# Tuning a minibinder against a PIN domain protein

The target is a PIN domain-containing protein from Actinomycetota.

Target sequence: MKPARRRVVLDTNVYISAYGLGGKPAALMRAAILSEYTLITSPAILTEVADKLYEVLGFDDEHVRDVIRQIARVAEVVRPTDRVHILADDADNRVLECAVAGEADLIVSGDKHLLDLGAYESVRVARVAELLGEMRL

Starting binder: DEIMEEAVKIIKEFADKKLFKNYTLEDIIEALKKANNSGDISEAKEIAEKIAEDFEDDEKFLELFIALMILLRRVRNKKNFEKVIKLLQ

All structures and binding outcomes here come from computation, not from measurement.

## Round 1: F65L

Q: Binder F65, in helix 4, rests against target P43, L46 and I68. What does F65L do?

A: Predicted affinity falls. Leucine reaches only L46, and binder E53 loses its salt bridge to target R79. The smaller side chain probably cannot span this hydrophobic patch.

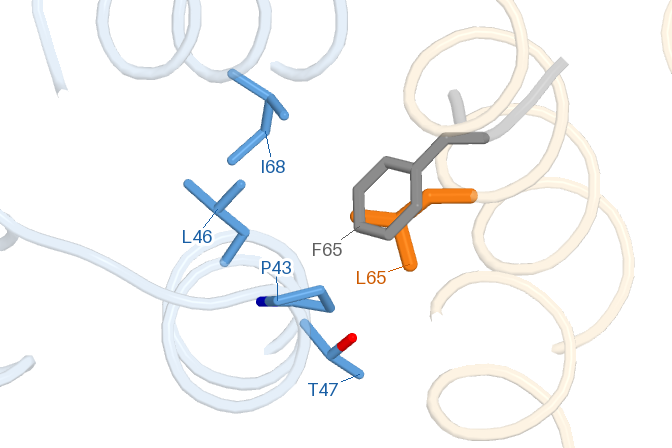
F65L near target P43, L46, T47 and I68, with the old side chain gray, the new one orange and target residues blue. The close-ups each come from a single predicted structure, whose polar contacts are dashed; only those that persist from model to model count as bonds in the text.

## Round 2: F65Q

Q: How does a polar side chain, F65Q, fare on that same patch?

A: Predicted binding is much weaker. Glutamine hydrogen-bonds to target T47 and the P43 backbone but leaves L46 and I68. Those bonds seem a poor trade for a large nonpolar ring.

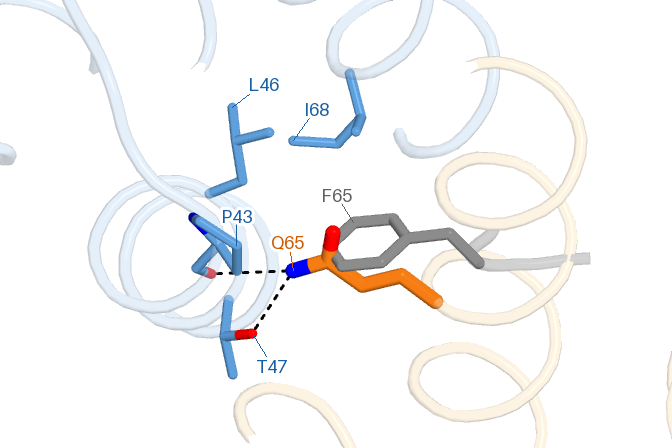
F65Q with target P43, L46, T47 and I68.

## Round 3: I66M

Q: Binder I66 lies against target R65, I68 and R69. What happens with I66M?

A: The mutation is predicted to stabilize the complex, and this design becomes the current lead. Methionine contacts target V64 and R65, the binder shifts, and its K45 forms salt bridges with target E48 and D51. A flexible, unbranched chain may let the helices settle into a better fit.

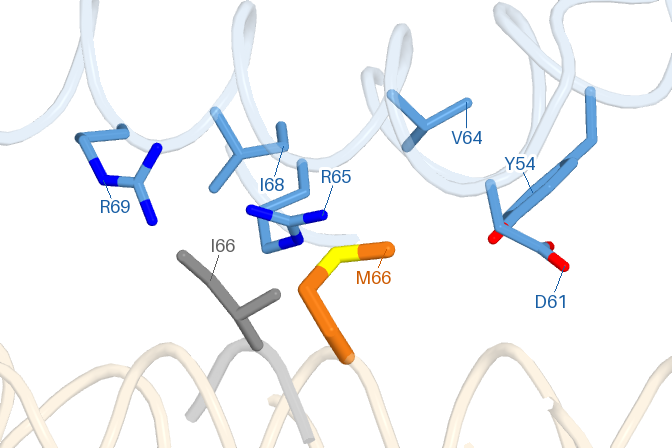
I66M among target Y54, D61, V64, R65, I68 and R69.

## Round 4: E49K

Q: In helix 3, binder E49 touches target P43, A44 and T47 and pairs with R83. What follows from the charge reversal E49K?

A: The calculation strongly disfavors it and finds no reliable binding arrangement. There are no new contacts to interpret, but lysine would plausibly repel the arginine that glutamate attracts.

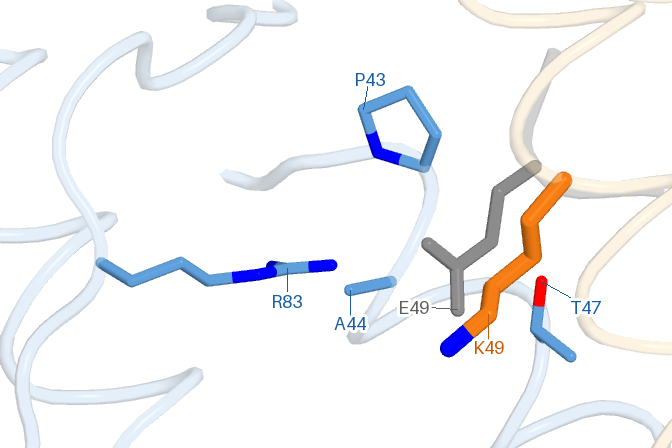
E49K with target P43, A44, T47 and R83.

## Round 5: E53D

Q: Binder E53 leans on target P43 and R79, with a backbone hydrogen bond to the latter. How does the shorter acid in E53D compare?

A: Predicted affinity falls sharply. Aspartate forms a salt bridge with R79 but gives up the packing and the hydrogen bond. Charge alone appears insufficient without glutamate's reach.

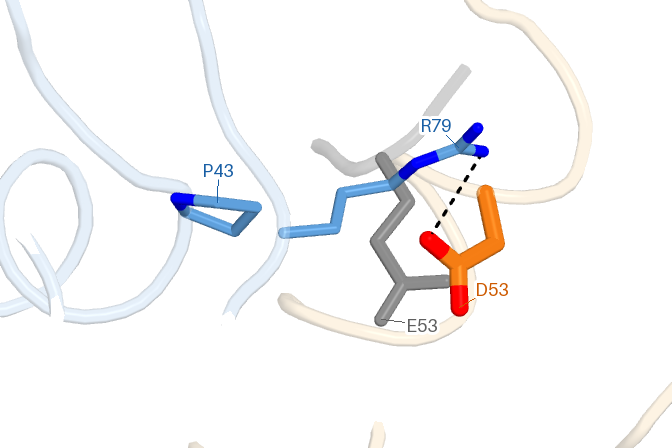
E53D beside target P43 and R79.

## Round 6: E53Q

Q: What about E53Q, which keeps the length of the side chain facing target P43 and R79 but removes its charge?

A: This is computed to be highly unfavorable. Glutamine keeps P43 and loses R79. Taken with E53D, that suggests the position needs both length and negative charge.

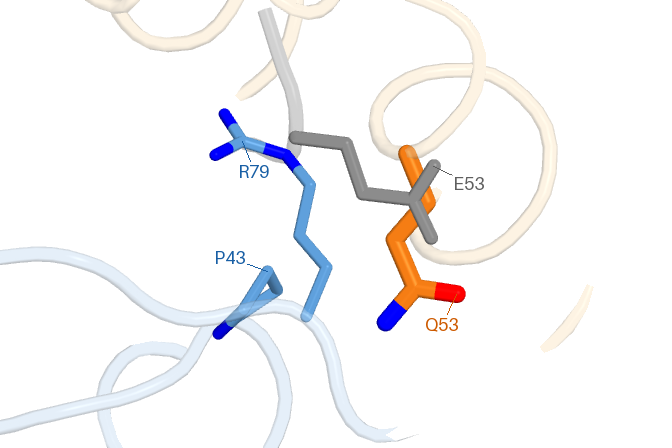
E53Q beside target P43 and R79.

## Round 7: L62A

Q: Binder L62, in helix 4, nestles against target I68 and R69. What is the effect of trimming it with L62A?

A: Predicted binding is weaker. Alanine retains only R69, the binder moves, and the salt bridge from binder E49 to target R83 breaks. Leucine's bulk probably helps hold the helices in register.

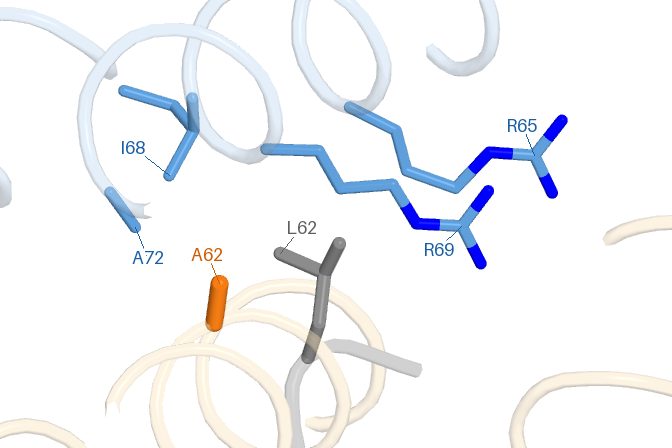
L62A with target R65, I68, R69 and A72.

## Round 8: F55N

Q: In the current lead, binder F55 covers target L46 and I68 from helix 3. How does F55N fare?

A: It is predicted to destabilize the complex substantially. Asparagine makes a backbone hydrogen bond with target R79 but abandons both hydrophobic partners, while binder E53 loses its hold on R79. As at position 65, a polar group seems unable to replace the ring.

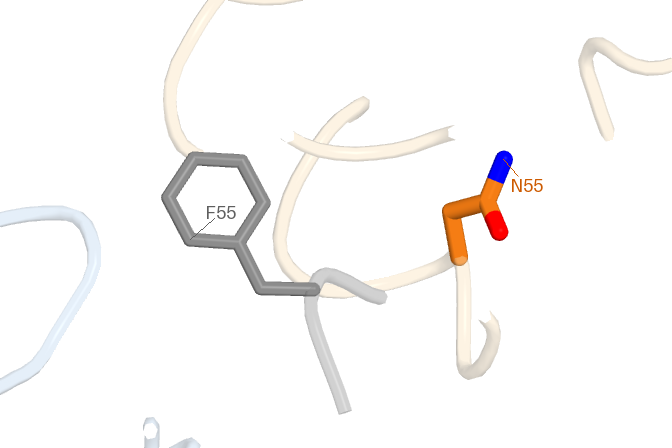
F55N with the old binder laid onto the new pose, where no target residue is near enough to draw.

## Round 9: I3R

Q: Binder I3, in helix 1, only grazes target D61. What does I3R bring?

A: Predicted affinity rises, and the current lead now carries I66M and I3R. Arginine merely brushes target D61 and E62, and binder E63 loses a salt bridge to target R69, so direct contacts do not explain the gain. Longer-range attraction to those acids is one possibility.

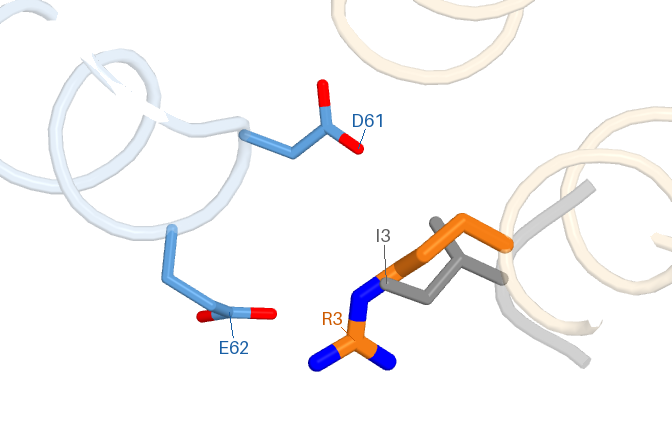
I3R near target D61 and E62.

## Round 10: E56D

Q: Binder E56 makes glancing contact with target V77. Does E56D matter?

A: Predicted binding is essentially unchanged, so the current lead stays. Aspartate has no lasting contact with the target, and there was probably little to lose at this edge.

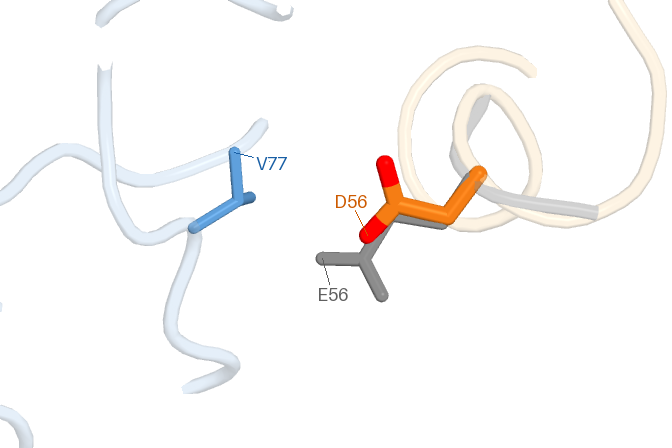
E56D near target V77.

## Round 11: R73H

Q: Binder R73, in helix 4, lies against target Y54 and forms a salt bridge with target E55. What comes of R73H?

A: The calculation rates the two about equally, and arginine is kept. Histidine still meets Y54 and hydrogen-bonds to E55, while binder R76 gains a salt bridge to target D51. Keeping both partners may be enough, even without a full charge.

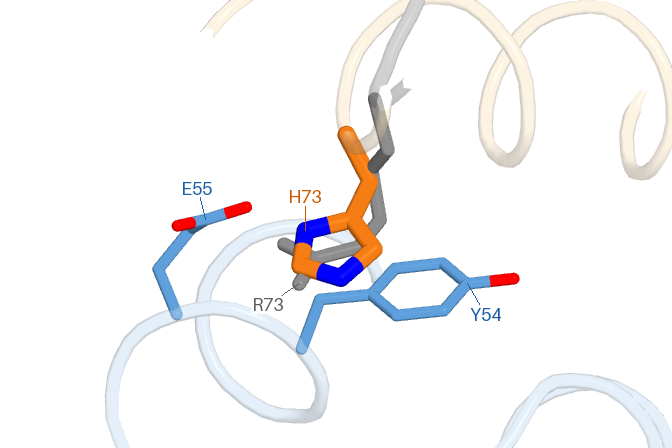
R73H with target Y54 and E55.

## Round 12: R3L

Q: Binder R3 sits at the fringe of target D61 and E62. What happens with R3L?

A: Predicted affinity falls steeply. Leucine settles against D61, and nothing else changes in the contacts to account for the drop. With arginine ahead of both isoleucine and leucine, positive charge may count for more here than close contact.

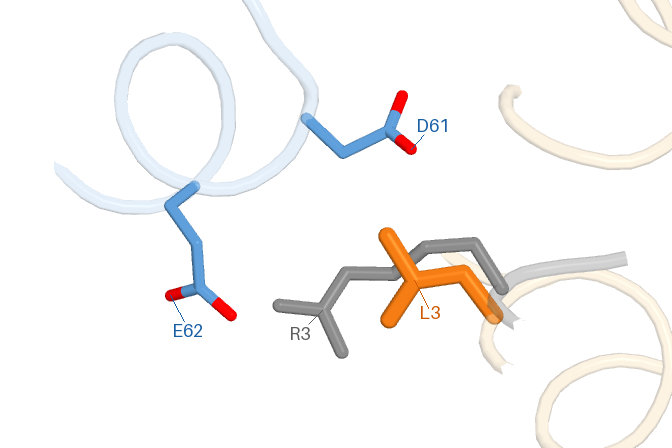
R3L near target D61 and E62.

## Round 13: R74N

Q: Binder R74 forms a salt bridge with target D61. How does the neutral R74N compare?

A: The mutation is computed to be unfavorable. Asparagine makes no sustained contact, and binder R73 switches from target E55 to D61. The long, positive side chain at 74 likely serves D61 and leaves its neighbor free for E55.

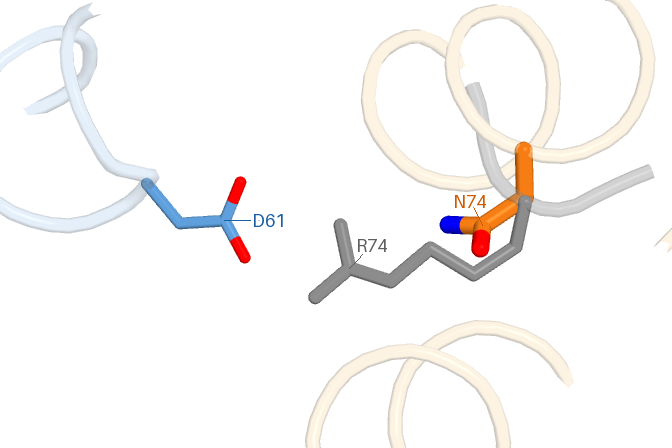
R74N near target D61.

## Round 14: F61M

Q: Binder F61, in helix 4, has no persistent contact with the target. What does F61M do?

A: Predicted binding is far weaker. Methionine skims target V77 and R79, while binder E49 and A52 lose contact with target P43. The ring may support the binder's own helix packing, though the interface contacts cannot establish that.

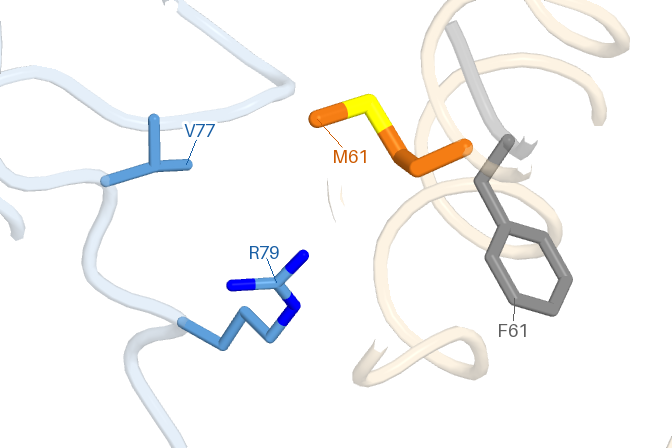
F61M near target V77 and R79, with the old binder laid onto the new pose.

## Round 15: E56M

Q: Binder E56 only just reaches target V77. What does a hydrophobic replacement, E56M, offer?

A: Predicted affinity holds roughly level, and the mutation is not carried forward. Methionine does sit against V77, but binder F55 loses target L46 and binder L62 loses target I68. These changes may cancel, or, as E56D suggests, the position may simply matter little.

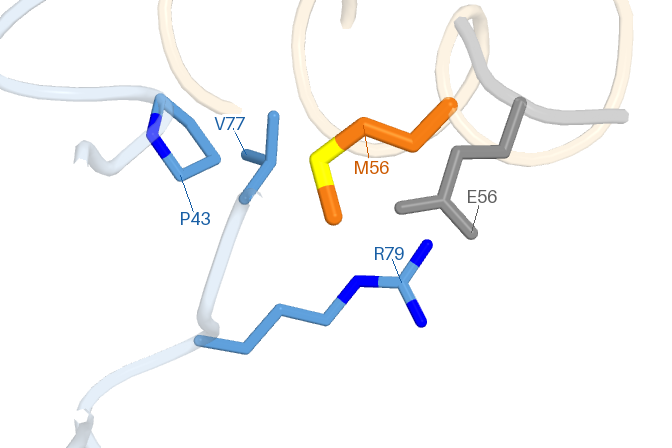
E56M with target P43, V77 and R79.

## Round 16: R73K

Q: How does R73K handle the binder arginine's partners, target Y54 and E55?

A: The computed result is about the same, and the current lead stands. Lysine preserves both the Y54 contact and the E55 salt bridge. Like histidine, it suggests that various side chains will do if they can lie along the ring and bond to the acid.

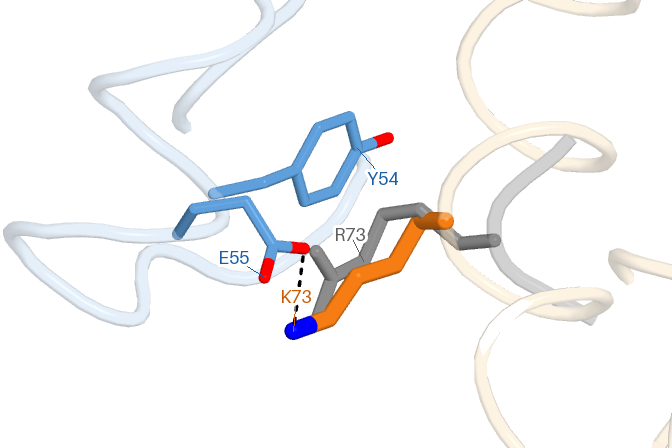
R73K with target Y54 and E55.

## Round 17: E49L

Q: Binder E49 contacts target P43 and A44 and bridges to R83. What is the effect of the nonpolar E49L?

A: It is heavily disfavored by the calculation. Leucine keeps P43 and A44 but cannot pair with R83, and binder A52 and F55 lose contacts too. Together with E49K, this points to a need for negative charge.

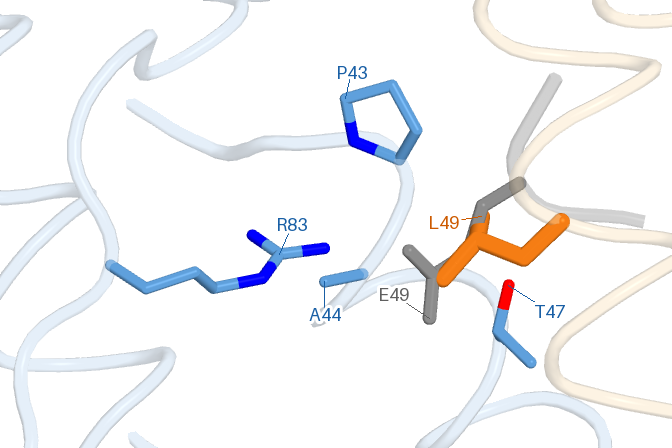
E49L with target P43, A44, T47 and R83.

## Round 18: R76K

Q: Binder R76, in helix 4, forms a salt bridge with target E55. What changes with R76K?

A: Predicted binding barely moves, so arginine remains. Lysine makes the same salt bridge, suggesting that either positive side chain serves.

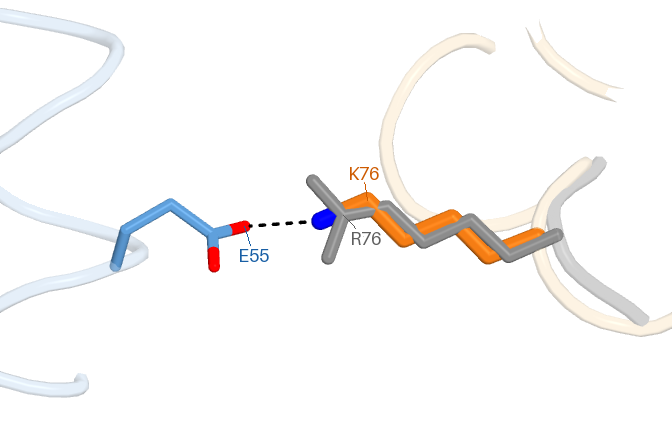
R76K beside target E55.

## What this target wants from a binder

The best design combines I66M and I3R, and its predicted binding is much stronger than that of the starting binder.

Final binder: DERMEEAVKIIKEFADKKLFKNYTLEDIIEALKKANNSGDISEAKEIAEKIAEDFEDDEKFLELFMALMILLRRVRNKKNFEKVIKLLQ

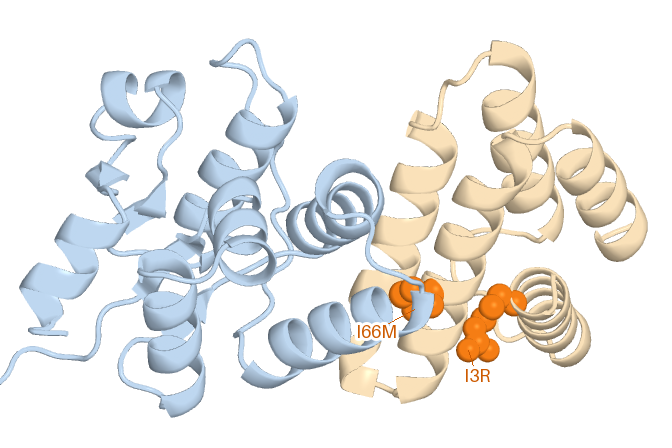
The final complex, with the target pale blue, the binder pale orange and the side chains that differ from the start as orange spheres.

The predictions favor large hydrophobic side chains at the center of binder helices 3 and 4. F55, L62 and F65 converge on target I68, and smaller or polar replacements weaken predicted binding. At binder position 66, methionine is preferred to isoleucine and meets target V64 and R65. Binder F61 is worth keeping even without a steady target contact.

Around this center, the calculations favor complementary charge. Binder positions 49 and 53 want glutamate, facing target R83 and R79. The target's acidic side is met by binder K45 at E48 and D51, R74 at D61, and R76 at E55, with arginine also preferred at binder position 3. There is room for variation at binder 56 (aspartate or methionine), 73 (histidine or lysine) and 76 (lysine).

The changes to avoid, by these predictions, are shrinking the hydrophobic center or trading it for hydrogen bonds, neutralizing either key glutamate, reversing the charge at 49, shortening the acid at 53, and removing the positive charge at 3 or 74.